# Pairing a minibinder with an exposed strand on a HIT family protein

An exposed β-strand offers a binder backbone hydrogen bonds, but almost any other strand can make those. Specificity has to come from the side chains around it. On this HIT family protein from Alcaligenaceae, the site combines greasy and charged strand residues, acidic neighbors and the end of a helix, so a binder must satisfy several kinds of chemistry in a small space.

Target sequence: MDFSPDCPLCTANPDTLLWRDDKLRIIRVDEPRYPGYLRIVWQRHKAEMTDIDPMDRLHLMRTVFQVERLQRTLLRPDKINLASLGNQVPHLHWHLIPRWRGDPCFPDAVWAPPRHDPARAAAWSHACEALAPHVERLHLALSTRGPAAEPPRA

Starting minibinder, 85 residues: MKLSFKVKDSIIEIEVAKPAEGYLRVSIKHYVDGKFKAEQSQVIKSESTPLVVYGKDKFYKLNVKGLSEEEVAEKIKEILLKALS

Backbone model:
Amino acid sequence: MDFSPDCPLCTANPDTLLWRDDKLRIIRVDEPRYPGYLRIVWQRHKAEMTDIDPMDRLHLMRTVFQVERLQRTLLRPDKINLASLGNQVPHLHWHLIPRWRGDPCFPDAVWAPPRHDPARAAAWSHACEALAPHVERLHLALSTRGPAAEPPRA
Amino acid sequence: MKLSFKVKDSIIEIEVAKPAEGYLRVSIKHYVDGKFKAEQSQVIKSESTPLVVYGKDKFYKLNVKGLSEEEVAEKIKEILLKALS
């Protein structure tokens, strides 16, 4: 099925769109606690990686790796989490989530309950403020040059 | 606001919209030899954030403060005509 009217990912949201081609799009996730969080969304309503042809799988995964490289270079996180889940929204997409040891859920997945520690939360809030210009640089690189953008030298 | 023009083997389609008060959304679609290549999109705070336009090998910064959607689209066209010629 190439479109489902009840699927929130079938129609692009222009307010979060950074870049697209004819097969996929890269969107920002506006989650202040996880700076640099991105999704790569397949254009057509497909459920699984094996529902798209082999060349499209390669194109999608190449795009994921290109975007991860930009996230690593511009944000320098402790880890990147790459995940294709879809239990709530079965439209094929990949999460690309920069992680730091101080983020709310580390080492657990971002969907786990956050740690209840006010000092940790305050330190993380300051770290997010420091990361904001770098997140803007990441978004700019994607929105003007796409996933193949060369990261600027430090 | 939508604006379209041709330069060499490219067709460029620019859309400028106001998703909220004080914000602009700018979309640039690029077609080469009649085939869609890509769409690039920015949402900026119009009073404080310059719009960045990528033209081939360099970025151009455009101050959009006080400009209408039409004026923004025309200035992007001017930049890209020069950059892609």

Nothing here is measured in a lab: every structure and every effect is a computed prediction.

The binder's fourth strand pairs with the target's, making backbone hydrogen bonds from binder E39 to target R20 and from binder S41 to target L18. Binder V52, Y54 and F59 cover the target helix around L140, T144 and R145. Each variant is built on and compared with the template, the best design so far.

## F36E

The F36E variant shows sharply reduced predicted binding. In the template, binder F36 rests against target R20, D21 and D22, whereas the variant has no reliable docked arrangement. Glutamate removes a broad packing surface and brings negative charge near two aspartates, either of which could outweigh an attraction to R20.

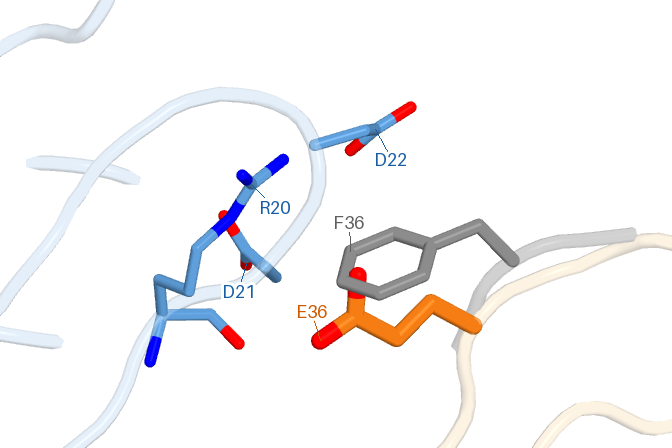
F36E overlaid on the template's pose near target R20, D21 and D22, with the old side chain gray, the new one orange and target residues blue. Throughout, dashed lines are the polar contacts of just the one model drawn; some don't hold up in repeat predictions, and the text doesn't count them.

## A38R

With A38R, the binder is predicted to bind more strongly. Position 38, on the pairing strand, touches target W19 both before and after. Arginine's long chain and flat, charged tip may cover the tryptophan better than a methyl group can, though no new partner appears. This variant becomes the template.

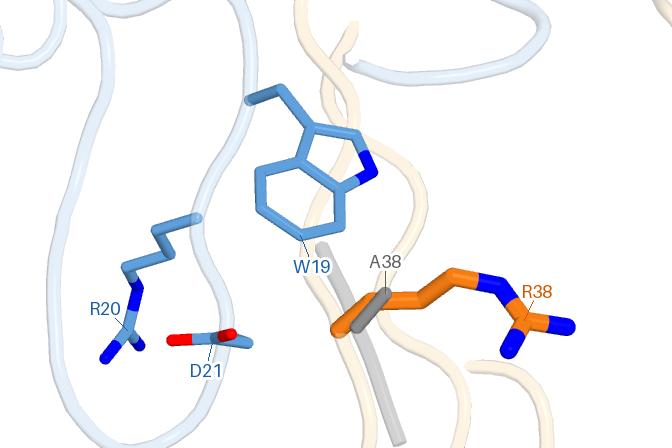
A38R shown with target W19, R20 and D21.

## R38P

Modelling suggests that R38P severely hinders recognition of the target. Binder R38 lay against target W19, and with proline the complex can no longer be placed with confidence. Proline lacks a backbone NH and restricts the chain's shape, so it probably distorts the pairing strand.

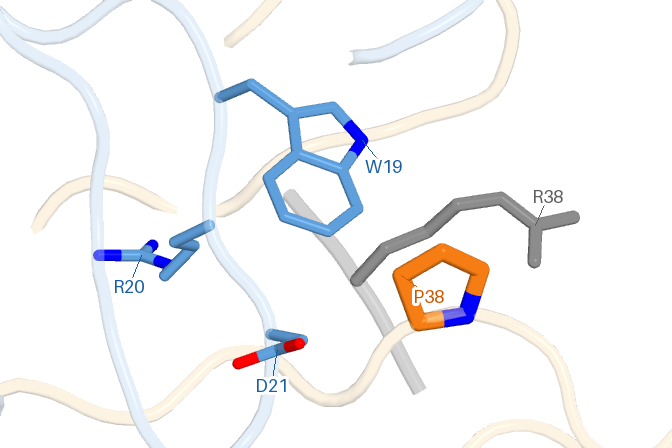
R38P shown with target W19, R20 and D21.

## R25K

The computed binding call for R25K is a large loss. Binder R25, on the third strand, leans on target P14 and forms a salt bridge with D15. Lysine keeps the charge, yet yields no convincing complex. Arginine's extra reach and forked hydrogen-bonding tip may be what this contact needs.

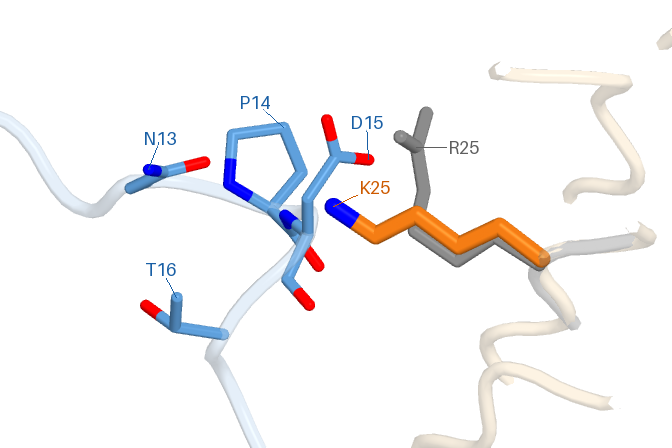
R25K overlaid on the template's pose near target N13, P14, D15 and T16.

## E39K

The E39K variant's predicted grip is far looser than before. Binder E39 touches target L17 and engages R20 through both its backbone and a salt bridge. Lysine would replace that attraction with repulsion, a likely reason that no dependable binding mode emerges.

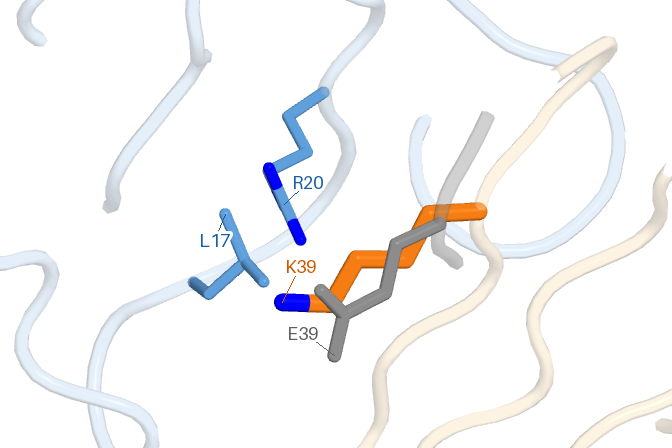
E39K overlaid on the template's pose near target L17 and R20.

## R25I/V43K/V52W

After R25I/V43K/V52W, the binder is expected to hold on much more loosely than the template does. Binder R25 had bridged to target D15, V43 had touched that same aspartate, and V52 had rested on L140. The new docking is uncertain. A lost salt bridge or a crowding tryptophan could be responsible, but the three effects cannot be separated.

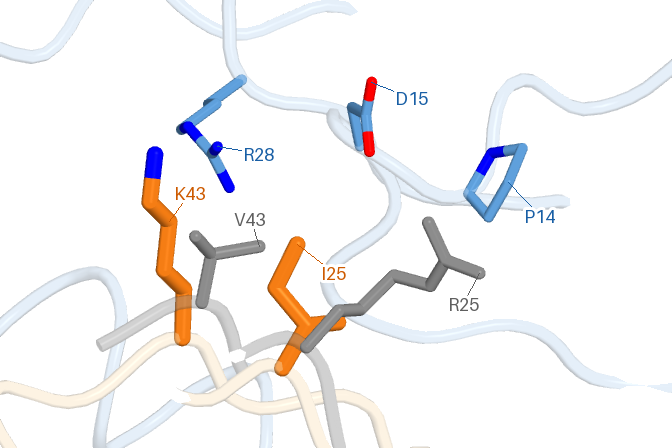
The R25I and V43K substitutions shown with target P14, D15 and R28.

## Q42A

The Q42A variant shows greatly reduced binding in the prediction. Binder Q42, on the pairing strand, only grazes target L140, S143 and T144, yet trimming it leaves the complex unresolved. Such light contacts do not explain so large an effect.

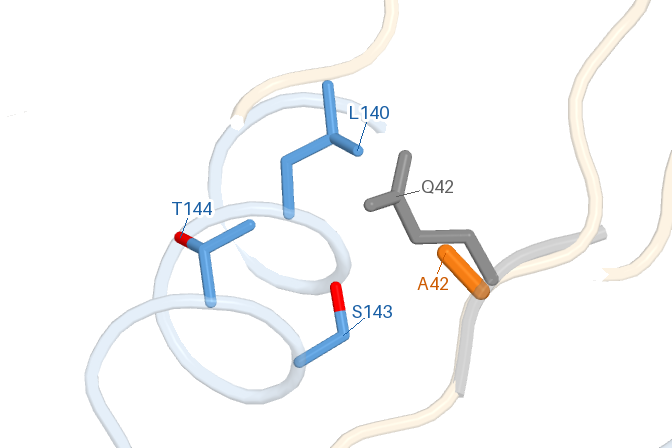
Q42A shown with target L140, S143 and T144.

## Q40N

If the binder carries Q40N, it is predicted to bind far more strongly. Binder Q40 lay against target S143 and T144 and hydrogen-bonded to the T144 backbone. Asparagine, one carbon shorter, keeps that bond and the S143 contact, while binder V52 regains a contact with T144 seen in the starting design. The shorter amide plausibly lets the sheet settle against the end of the helix. The template now carries A38R/Q40N.

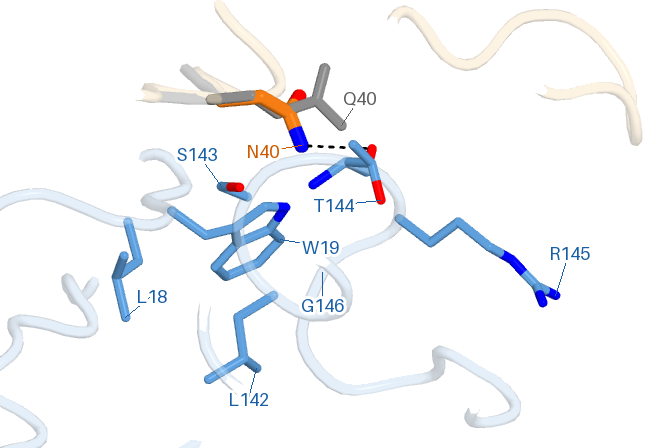
Q40N shown with target L18, W19 and L142 through G146.

## E39Q

Modelling suggests that E39Q badly impairs recognition. Glutamine nearly matches the shape of binder E39 but cannot form its salt bridge with target R20, and no trustworthy complex results. Together with E39K, this implies that the negative charge itself matters.

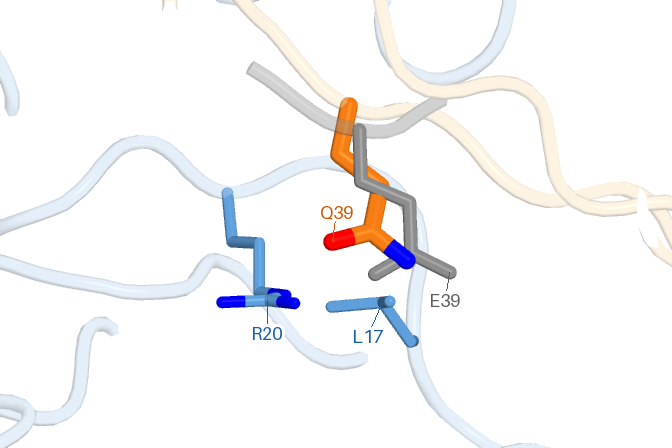
E39Q overlaid on the template's pose near target L17 and R20.

## Q42E

The predicted call for Q42E is a heavy loss. The glancing contacts of binder Q42 with target L140, S143 and T144 give way to an undefined docking. A carboxylate may be costly to shelter here, although charge cannot explain the earlier result with alanine.

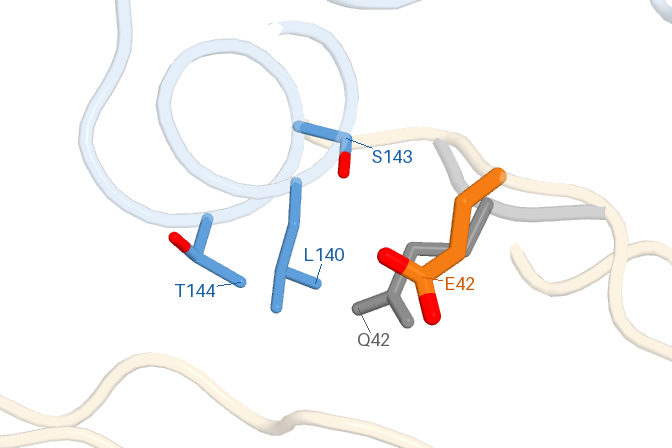
Q42E overlaid on the template's pose near target L140, S143 and T144.

## F36Y

The F36Y variant's modelled grip is much looser than the template's. Tyrosine adds only a hydroxyl to the binder ring that sits against target R20, D21 and D22, yet the variant finds no clear position. As with glutamate, a polar tip may be poorly accommodated against this loop.

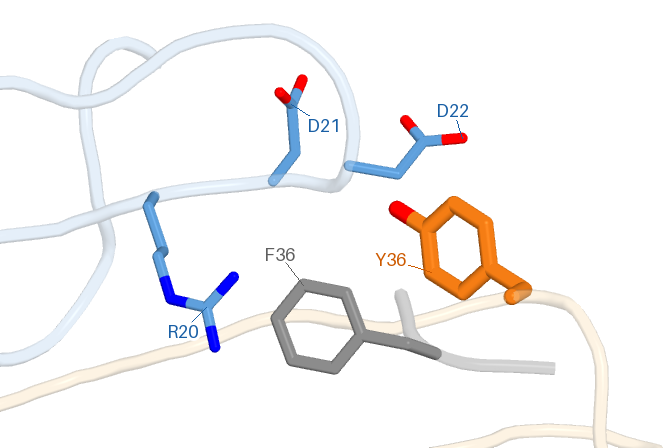
F36Y overlaid on the template's pose near target R20, D21 and D22.

## R25Q/E39S/N40Q

After R25Q/E39S/N40Q, the binder is predicted to hold on far more loosely. The substitutions remove the charges that paired with target D15 and R20 and restore the longer amide beside S143 and T144. No credible complex remains. Each change is suspect given earlier variants, but their shares are unknown.

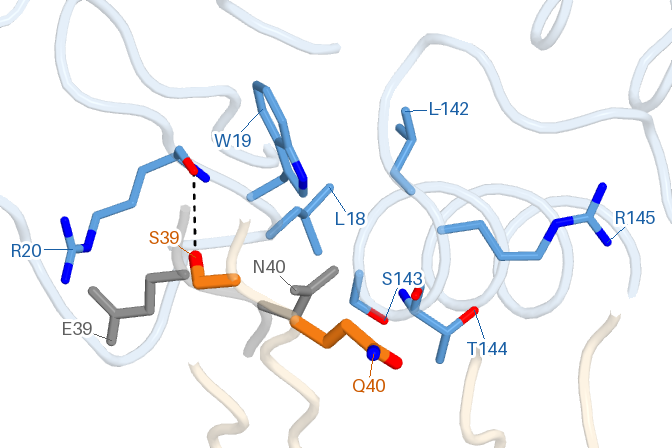
The E39S and N40Q substitutions shown with target L18, W19, R20 and L142 through R145.

## N40L/Y60T/I76V

The N40L/Y60T/I76V variant shows steeply reduced computed binding. Binder Y60, on the sixth strand, and I76, in the helix, have no stable contact with the target, while N40 hydrogen-bonds to the backbone of target T144. Leucine's side chain cannot do that, making it the likeliest cause of the uncertain docking, though it is not tested alone.

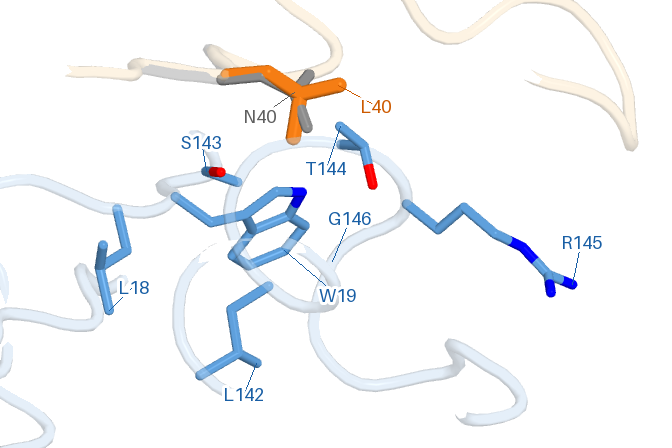
The N40L substitution overlaid on the template's pose near target L18, W19 and L142 through G146.

## R25I/F36Y/R38N

With R25I/F36Y/R38N, the binder is expected to bind much less strongly. The substitutions alter the side chains that met target P14 and D15, R20 through D22, and W19, and the complex cannot be reliably placed. F36Y alone already has a large predicted cost, so this says little about asparagine at binder position 38.

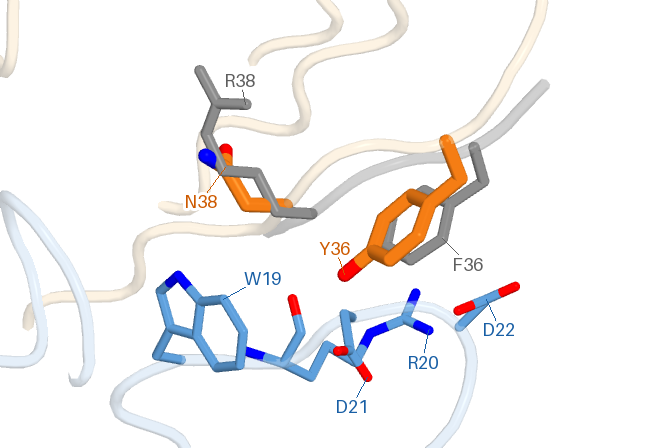
The F36Y and R38N substitutions overlaid on the template's pose near target W19, R20, D21 and D22.

## Q42H

Modelling suggests that Q42H hinders recognition, though less severely than alanine or glutamate at this position. Where glutamine brushed the target helix, histidine packs against S143. Binder N40 gains a hydrogen bond to the S143 backbone, but binder V52 loses touch with target T144. The ring may shift the sheet, trading away useful packing for its new contacts.

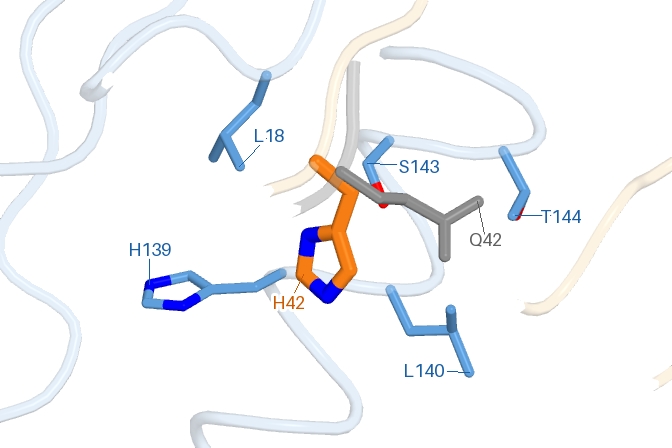
Q42H shown with target L18, H139, L140, S143 and T144.

## N40Y

The computed call for N40Y is a major loss. Binder N40 fits against target S143 and bonds to the T144 backbone, while the tyrosine variant has no well-defined complex. A large ring probably overfills a space where even glutamine does less well than asparagine.

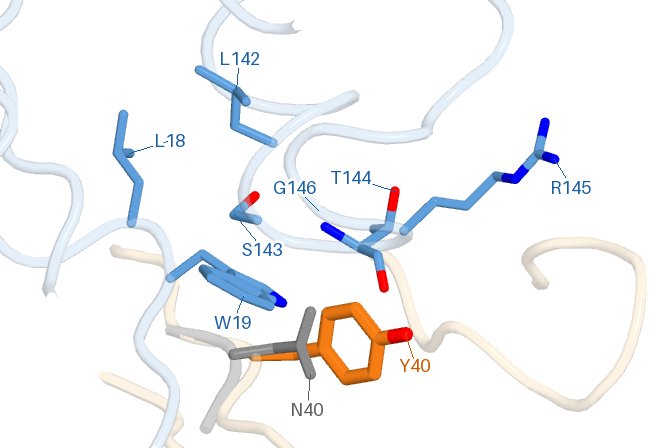
N40Y overlaid on the template's pose near target L18, W19 and L142 through G146.

## G55A/Y60T/I76V

The G55A/Y60T/I76V variant's predicted grip is tighter than before, and it becomes the template. None of these binder positions makes a lasting target contact before or after, so contacts do not explain the gain. Positions 55 and 60 directly follow the helix-covering Y54 and F59 and might adjust how they are presented, but no single substitution can be credited. Seeing Y60T/I76V tolerated here adds to the suspicion on N40L.

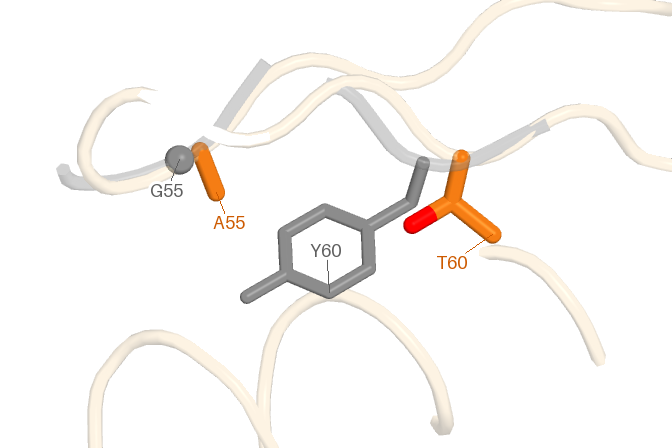
The G55A and Y60T substitutions, with no target residue close enough to be drawn.

## E39M

After E39M, the binder is expected to hold on much more loosely than the template does. Methionine could in principle pack against target L17, but it offers R20 no countercharge, and the docking becomes unreliable. Greasy contact apparently cannot stand in for the salt bridge.

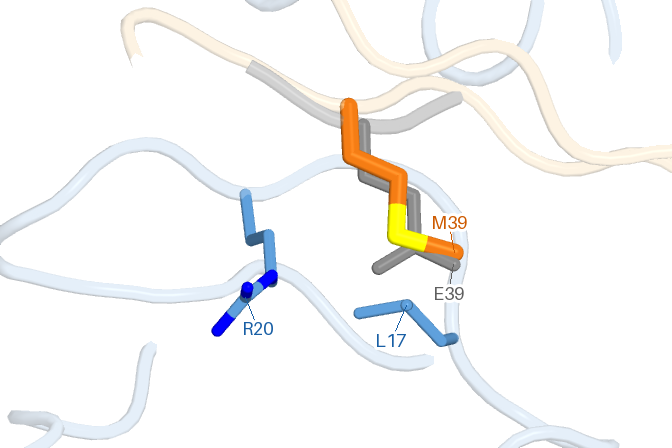
E39M shown with target L17 and R20.

## R25F

The R25F variant shows markedly reduced predicted binding. Phenylalanine still rests on target P14, and binder S41 adds a hydrogen bond to the backbone of target L17, but the salt bridge with D15 is gone. Read alongside R25K, this suggests that neither packing nor positive charge is enough without arginine's particular shape.

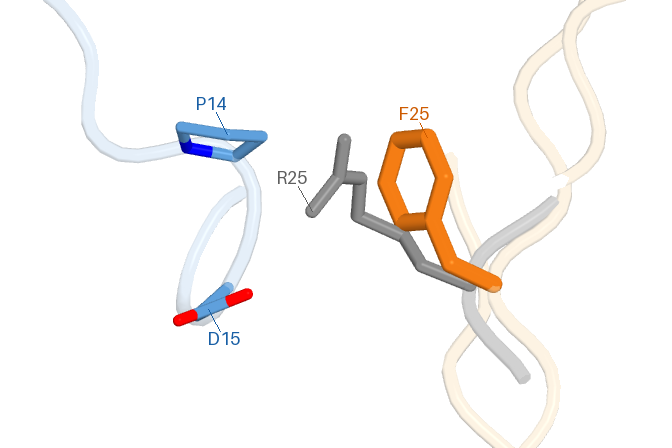
R25F shown with target P14 and D15.

## The final design

The best design carries A38R/Q40N/G55A/Y60T/I76V. It has a confidently modelled interface and is predicted to bind far better than the starting design.

Final sequence: MKLSFKVKDSIIEIEVAKPAEGYLRVSIKHYVDGKFKRENSQVIKSESTPLVVYAKDKFTKLNVKGLSEEEVAEKVKEILLKALS

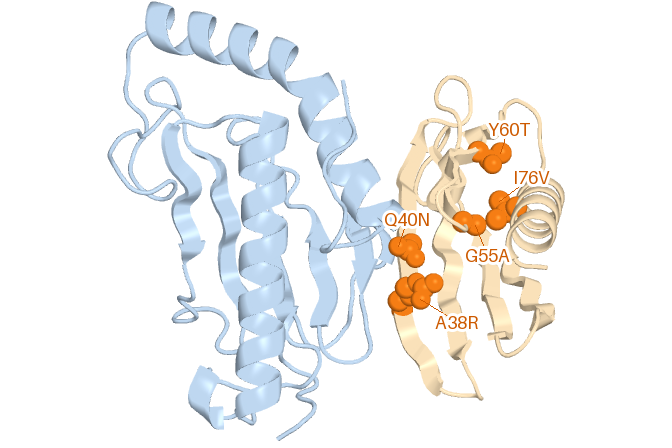
The final complex, with the target pale blue, the binder pale orange and side chains that differ from the start as orange spheres.

## What this target wants from a binder

The predictions favor an undistorted binder strand whose residues 39 and 41 pair with the backbone of target R20 and L18. Two salt bridges accompany it: binder E39 to target R20, and binder R25 to target D15. Binder position 36 does best with phenylalanine against the acidic loop, and position 38 with arginine against target W19.

At the target helix, the predictions favor a short amide at binder position 40, where asparagine in the final design bonds to the backbones of S143 and T144. Glutamine is preferred at 42 despite its light contacts. Binder V52, Y54 and F59 supply nonpolar and aromatic cover for target L140, T144 and R145, though none is varied alone. Binder K29 sits near the like-charged target R20, a possible liability that remains untested.

The changes to avoid, by these predictions, are proline in the pairing strand, loss of the negative charge at 39, a bulky side chain at 40 and a polar tip at 36. Even the conservative-looking R25K, E39Q and F36Y carry large predicted costs, which suggests that this site is sensitive to exact shape as well as charge.